The target was a bacterial transcriptional regulator of the BadM/Rrf2 family.

Target sequence: MVITRATEYAIRAILYMAKFPPGEIILKKDICRTQGVTPAFLTKIFQPLVRAGIVGSQRGVGGGFYLNRPPQQISLYDIYREEEDPLLINTCLGDKGCCERDDFCPVHQAWQQVRRGMIETLKQYDFARLAQEEQSNLNRLMAGLAGQPAAARHSCPVDVSQGS

Starting minibinder sequence: GLLRALRRKIRRIPDPRVRRRFLELMRELRRARSPREMLEAADRFDDHFDEVRDANRGDPEVLRILDAVESADADVGFEAHDNQ

Here is the predicted structure of the unmutated complex.
Amino acid sequence: MVITRATEYAIRAILYMAKFPPGEIILKKDICRTQGVTPAFLTKIFQPLVRAGIVGSQRGVGGGFYLNRPPQQISLYDIYREEEDPLLINTCLGDKGCCERDDFCPVHQAWQQVRRGMIETLKQYDFARLAQEEQSNLNRLMAGLAGQPAAARHSCPVDVSQGS
Amino acid sequence: GLLRALRRKIRRIPDPRVRRRFLELMRELRRARSPREMLEAADRFDDHFDEVRDANRGDPEVLRILDAVESADADVGFEAHDNQ
């Protein structure tokens, strides 16, 4: 698995929050209810994002979280960097001296290029773009469902003239 | 384990009515049979935590104990999601 569940849920929660004006406090219980997470779990996974200044928090009754940057300025990489250990791809990309071949290995250089490409891809997806794409996808799905036959109204073996 | 650690932190709370309510809410979390029931129980636990924290804003010792409870509760929740 490339990312942890903590990162996955952090991304989902930020995507939900991106639908609201920047700086608007969104109740912790509303985020938890919509994303299917406990309040304790949400607080834990947001701690690095609060420290990094991506998310702001307000404690107490009526408290919650808000985006501390516009969603156009928050990328998938910003979340990944705060929630995950450094992306290695291969162990040879670890700390200097992890592989005795680091100074001359062409395969090491290939892995560095792969890592760079993954990072650049993650940076291309900001949460304003992701929120717009999600809304567009939902609109197409809803339009498809609205075009479906009304078979559910007719499938009952009992008389369908009873209404509903 | 993590539930024992959470229970141990709750027992440090001075007010026995507050402690008893937290322990009842822990039992509700453990008895949840569906994701919906778990989330509802966790929401009640969090509501009680917030009320207790607000009521003790002037007591740094109690607030420090509540911070430890919050951290232990988060660890329990994190393990549950990570193991799904």

All structures and effects on binding were computed from models of the complex, not measured.

## Candidate 1

D47Y/D67R/D73I was made in the starting binder, which served as the initial reference. Binder Asp47, in helix 3, had formed a salt bridge with target Lys29. In helix 4, Asp67 had grazed target Arg59 and Asp73 had rested against target Ala40.

The predicted verdict on D47Y/D67R/D73I was weaker binding, and it was discarded. No reliable binding pose emerged. Removing negative charge opposite a basic surface was a plausible cause, although the mutations were not separated.

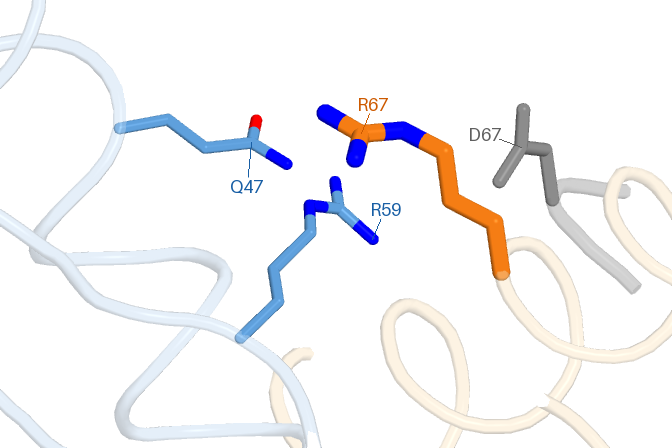
D67R laid onto the reference pose near target Gln47 and Arg59, with the old side chain gray, the new one orange and target residues blue. The close-ups each come from a single predicted structure, whose polar contacts are dashed; some don't hold up in repeat predictions, and the text doesn't count them.

## Candidate 2

E51G/D54N/D73F altered binder Glu51, which had brushed target Val61, and Asp54, which had lain against that valine and hydrogen-bonded to its backbone. It also replaced Asp73, beside target Ala40.

Here the mutations lowered predicted binding, and the reference stood. The binder could not be placed with confidence. Glycine may have destabilized helix 3, or phenylalanine may have crowded target Ala40.

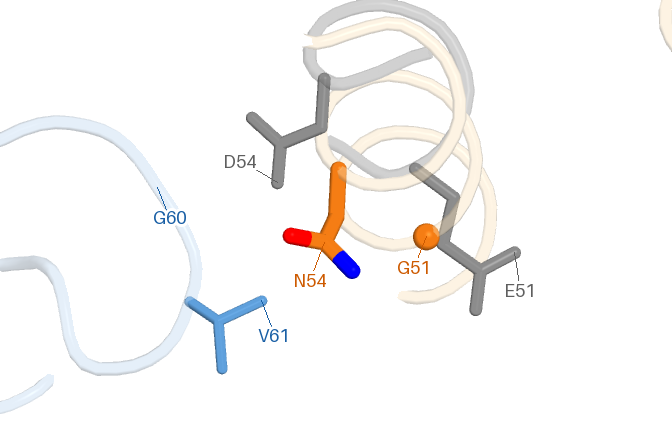
D54N and E51G with target Gly60 and Val61.

## Candidate 3

F78E replaced a phenylalanine in binder helix 4 that had sat against target Ala6 and Phe41.

Our calculations indicated that F78E disfavored complex formation, so it was dropped. The model gave no dependable pose. Exchanging an aromatic ring for a carboxylate probably removed hydrophobic packing and brought a charge to a nonpolar patch.

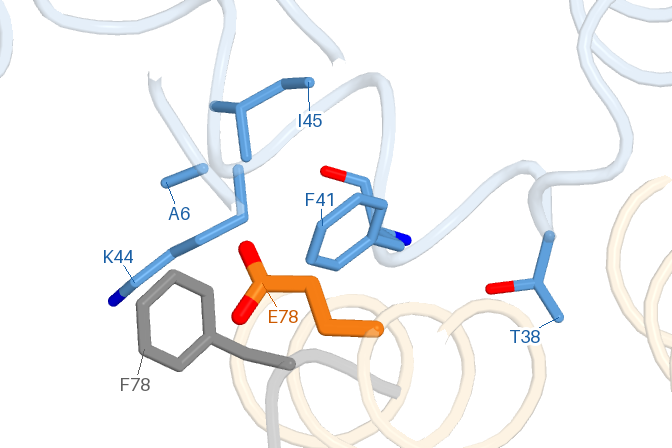
F78E laid onto the reference pose, with target Ala6, Thr38, Phe41, Lys44 and Ile45.

## Candidate 4

D47Y/D50K/E51V changed acidic residues along binder helix 3. Asp47 had paired with target Lys29, Asp50 had contacted target Gly60, and Glu51 had skimmed target Val61.

Binding was predicted to worsen, and the reference was retained. No trustworthy pose was obtained. The loss of acids and the added lysine likely made this helix a poorer match for target Lys28 and Lys29.

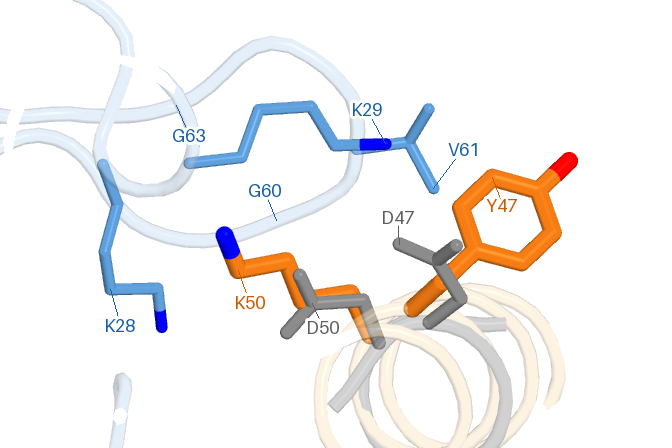
D50K and D47Y laid onto the reference pose, with target Lys28, Lys29, Gly60, Val61 and Gly63.

## Candidate 5

D54M removed the helix 3 aspartate that had contacted target Val61 and hydrogen-bonded to its backbone.

Here D54M kept modelled binding about steady, and it was not adopted. Binder Met54 found no consistent partner, and Asp50 lost its contact with target Gly60. These particular contacts with the target loop therefore appeared to contribute little.

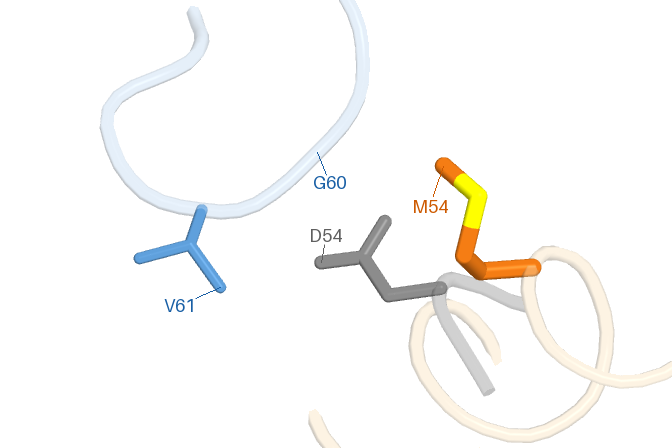
D54M with target Gly60 and Val61.

## Candidate 6

H81M replaced a histidine in binder helix 4 that had leaned on target Val37 and Phe41.

Our calculations indicated that H81M was roughly neutral toward complex formation, leaving the reference unchanged. Met81 kept those contacts and made a backbone hydrogen bond to target Arg5, while binder Asp50 gained a salt bridge to target Lys28. Methionine seemed an adequate packing substitute, though why the added contacts brought no benefit was unclear.

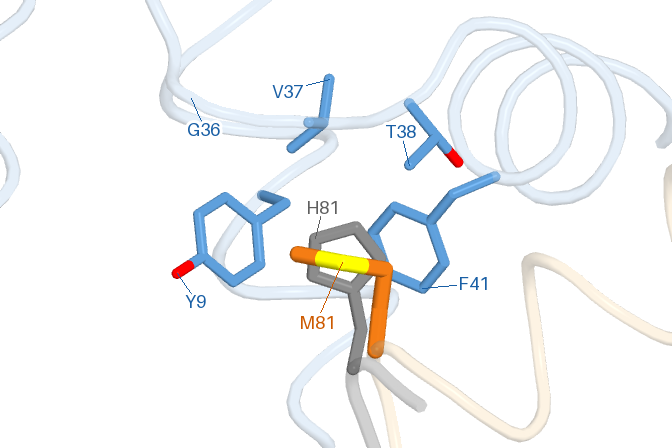
H81M with target Tyr9, Gly36, Val37, Thr38 and Phe41.

## Candidate 7

D43W/E51L/D67Y replaced binder residues that had made only glancing contacts: Asp43 with target Lys29 and Pro39, Glu51 with target Val61, and Asp67 with target Arg59.

The computed verdict was little change in binding, and the reference stayed. Trp43 settled against target Pro39, Leu51 made no lasting contact, and Tyr67 remained peripheral. Binder His81 reached target Tyr9, but the salt bridge to target Lys29, the contact with Gly60 and the hydrogen bond to Val61 disappeared. Gains and losses may have cancelled.

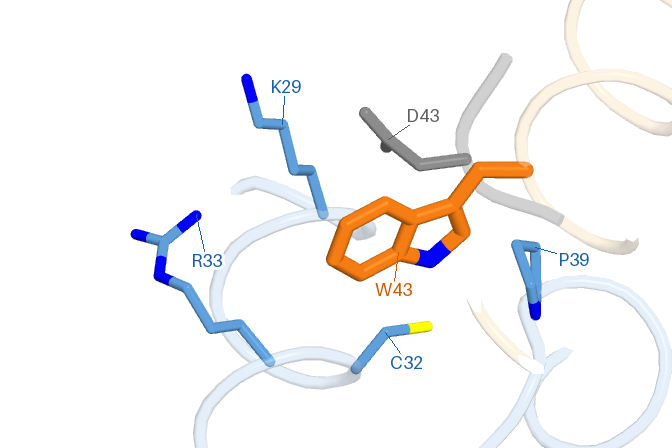
D43W with target Lys29, Cys32, Arg33 and Pro39.

## Candidate 8

D43L changed only binder Asp43, the helix 3 residue that had scarcely reached target Lys29 and Pro39.

Here D43L raised predicted binding greatly, and the candidate became the reference. Leu43 nestled among target Lys29, Cys32, Arg33 and Pro39. Binder Leu39 shifted from target Gly36, Val37 and Thr38 to Cys32, and new salt bridges joined binder Glu40 to target Arg33 and binder Asp50 to target Lys28. Despite its charged rim, this site offered nonpolar surface from cysteine, proline and the stems of the basic side chains. Leucine probably filled it without the cost of stripping water from a carboxylate.

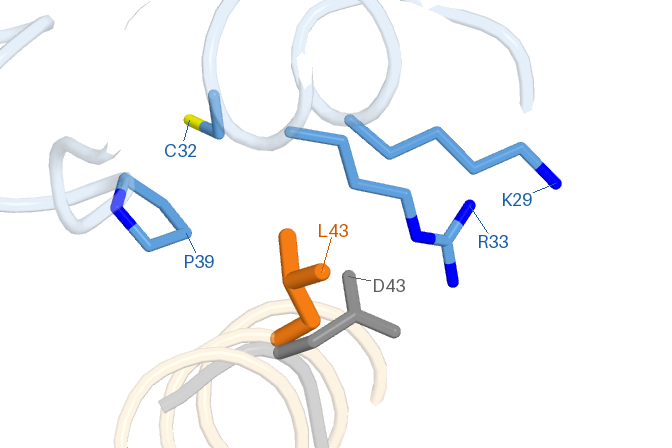
D43L with target Lys29, Cys32, Arg33 and Pro39.

## Candidate 9

D46L/E51W/G77I removed binder Asp46, which had formed a salt bridge with target Lys28 and contacted Pro39. Binder Glu51 had lightly touched target Val61, as had Gly77 target Thr38 and Phe41.

Our calculations indicated that the set strongly disfavored complex formation, and it was rejected. The pose was unresolved. Losing the salt bridge or adding bulk at position 77 in helix 4 could each have contributed.

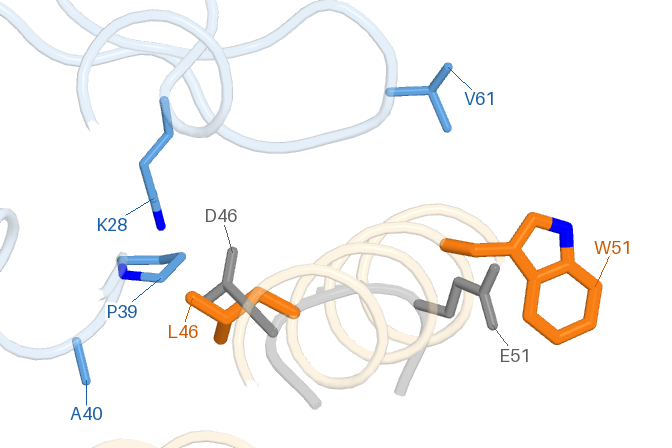
D46L and E51W with target Lys28, Pro39, Ala40 and Val61.

## Candidate 10

A42W/E70S/Q84N spanned helix 3, helix 4 and the binder's C terminus. Ala42 had contacted target Thr38, Glu70 had formed a salt bridge with target Arg59, and Gln84 had grazed target Arg5.

The predicted verdict was improved binding, and this became the reference. Trp42 lay against target Thr38, Asn84 made a backbone hydrogen bond to target Arg5, and His81 gained contact with target Tyr9. Ser70 gave up the salt bridge and only brushed target Ala40, while Asp54 lost its hydrogen bond. Broader packing may have outweighed the polar losses, but no single mutation could be credited.

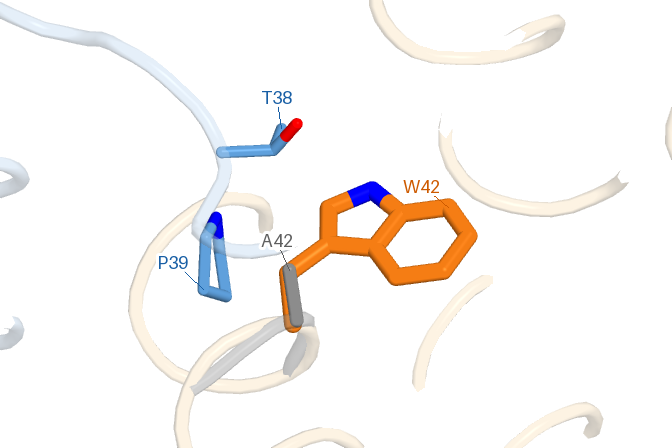
A42W with target Thr38 and Pro39.

## Candidate 11

G77F added a ring to binder helix 4 where glycine had made marginal contact with target Thr38 and Phe41.

Here G77F sharply lowered computed binding and was not kept. Phe77 pressed against target Val37, Thr38 and Phe41, but binder Leu39 and Leu43 lost target Cys32, and His81 lost target Val37. The ring probably acted as a wedge where glycine had allowed close approach.

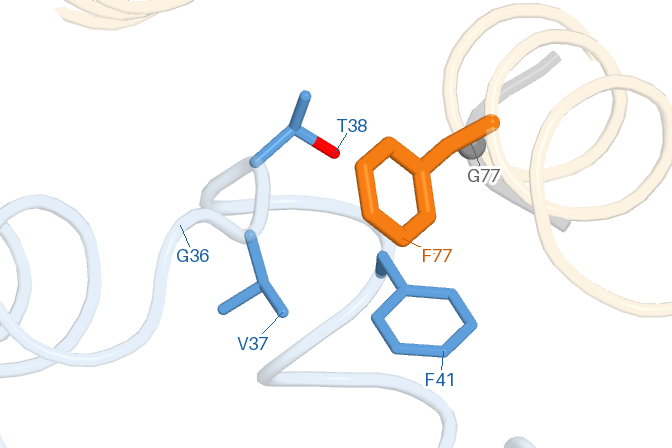
G77F with target Gly36, Val37, Thr38 and Phe41.

## Candidate 12

E40H/L43V/D46H altered binder helix 3. Glu40 and Asp46 had formed salt bridges with target Arg33 and Lys28, respectively, flanking Leu43 in its site around target Cys32.

Our calculations indicated that these mutations heavily disfavored complex formation, and the reference held. No credible pose was found. Histidine, being mostly uncharged, would replace the acids poorly, and valine may have been too short to fill the leucine site.

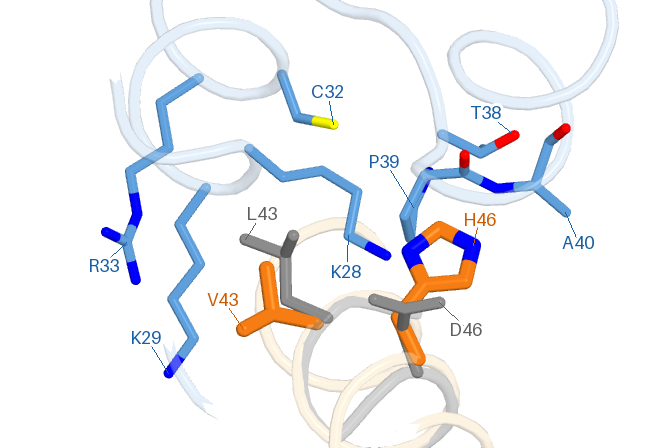
D46H and L43V laid onto the reference pose, with target Lys28, Lys29, Cys32, Arg33 and Pro39.

## Candidate 13

E40A removed only binder Glu40, the salt-bridge partner of target Arg33.

Binding was predicted to be far weaker, and the mutation was discarded. The model no longer positioned the binder reliably. This isolated change suggested that pairing with target Arg33 was important for anchoring helix 3.

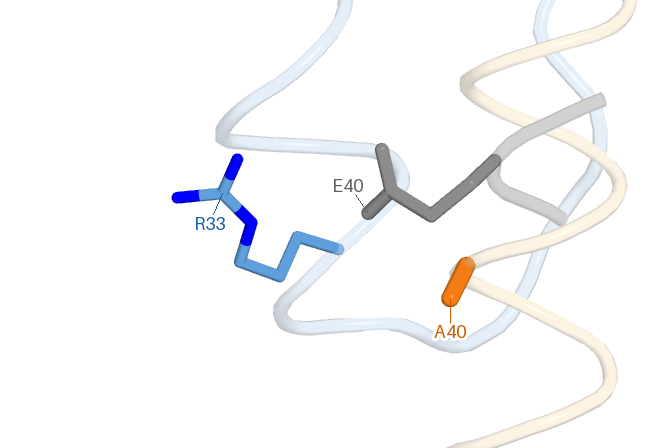
E40A with target Arg33.

## Candidate 14

D47N/E51D/F78I changed binder Asp47, which had paired with target Lys29, and Glu51, which had no stable partner. It also replaced Phe78, then seated against target Phe41, Lys44 and Ile45.

Here the mutations greatly reduced expected binding, and the reference remained. The pose was too uncertain to interpret. Neutralizing Asp47 and losing the aromatic ring seemed likelier causes than shortening Glu51.

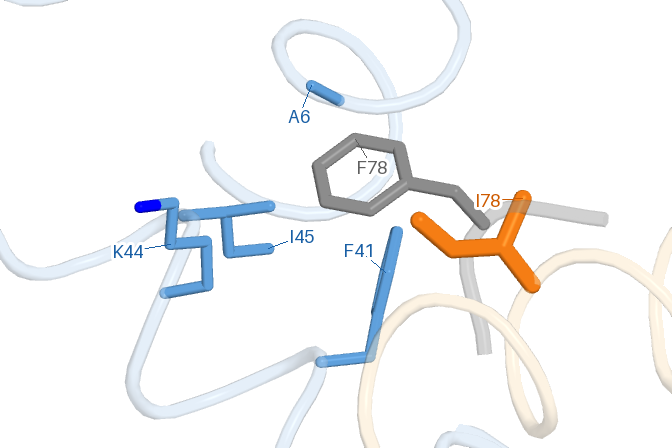
F78I laid onto the reference pose, with target Ala6, Phe41, Lys44 and Ile45.

## Candidate 15

D50E lengthened binder Asp50, which had formed a salt bridge from helix 3 to target Lys28.

Our calculations indicated that D50E favored complex formation, and it became the reference. Glu50 kept the salt bridge, hydrogen-bonded to the backbone of target Gly60, and lay against Gly60 and Val61. The extra methylene apparently let one side chain engage both the lysine and the loop.

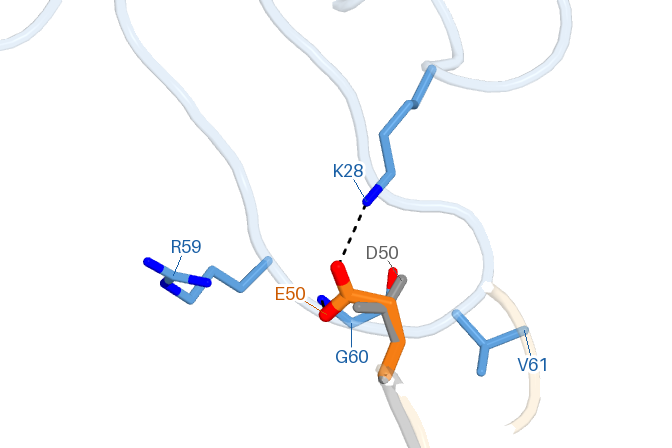
D50E with target Lys28, Arg59, Gly60 and Val61.

## Candidate 16

E50D/R53Y/G77F shortened binder Glu50, which had linked target Lys28 with Gly60 and Val61. Binder Arg53 had sat near the like charge of target Arg59, and Gly77 had skimmed target Thr38 and Phe41.

The modelled verdict was much weaker binding, and the reference was retained. Asp50 kept only the salt bridge, Tyr53 found no regular contact, and Phe77 spread over target Tyr9, Gly36, Val37, Thr38 and Phe41. Binder Asp54 and Asp75 regained polar contacts with target Val61 and Lys44, but binder Leu39, Phe78 and His81 lost target Cys32, Ile45 and Tyr9, respectively. Given the single-mutation results, G77F and E50D probably both contributed.

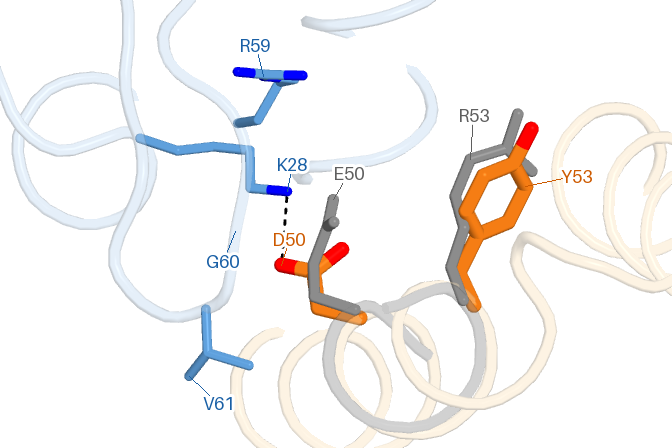
E50D and R53Y with target Lys28, Arg59, Gly60 and Val61.

## Final design and target preferences

Candidate 15 was the best overall. It carried A42W/D43L/D50E/E70S/Q84N, had a confidently modelled interface, and was predicted to bind far better than the start.

Final sequence: GLLRALRRKIRRIPDPRVRRRFLELMRELRRARSPREMLEAWLRFDDHFEEVRDANRGDPEVLRILDAVSSADADVGFEAHDNN

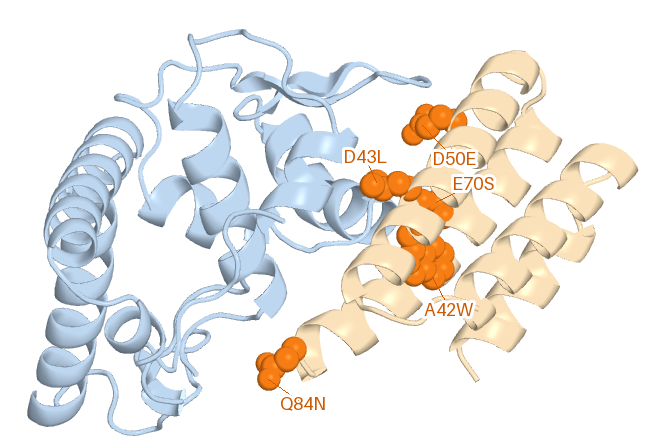
The final complex, with the target pale blue, the binder pale orange and side chains differing from the start as orange spheres.

On binder helix 3, the predictions favored a nonpolar center surrounded by acids. Leu43 filled the site between target Lys29, Cys32, Arg33 and Pro39, with binder Leu39 and Trp42 alongside. Glu40 paired with target Arg33, Asp47 with target Lys29, and Asp46 and Glu50 with target Lys28. At position 50, glutamate was preferred to aspartate, probably for its reach to the target's Gly60 backbone.

On helix 4, they favored glycine at 77 and an aromatic ring at 78, against target Ala6, Phe41, Lys44 and Ile45. Either histidine or methionine served at 81, against target Val37 and Phe41. The polar contacts of binder Asp54 and Glu70 appeared dispensable.

The predictions argued against bulk at 77, a carboxylate at 78 and removal of Glu40. Every candidate lacking an acid at 46, 47 or 50 also fared worse, although those changes were tested only in combinations.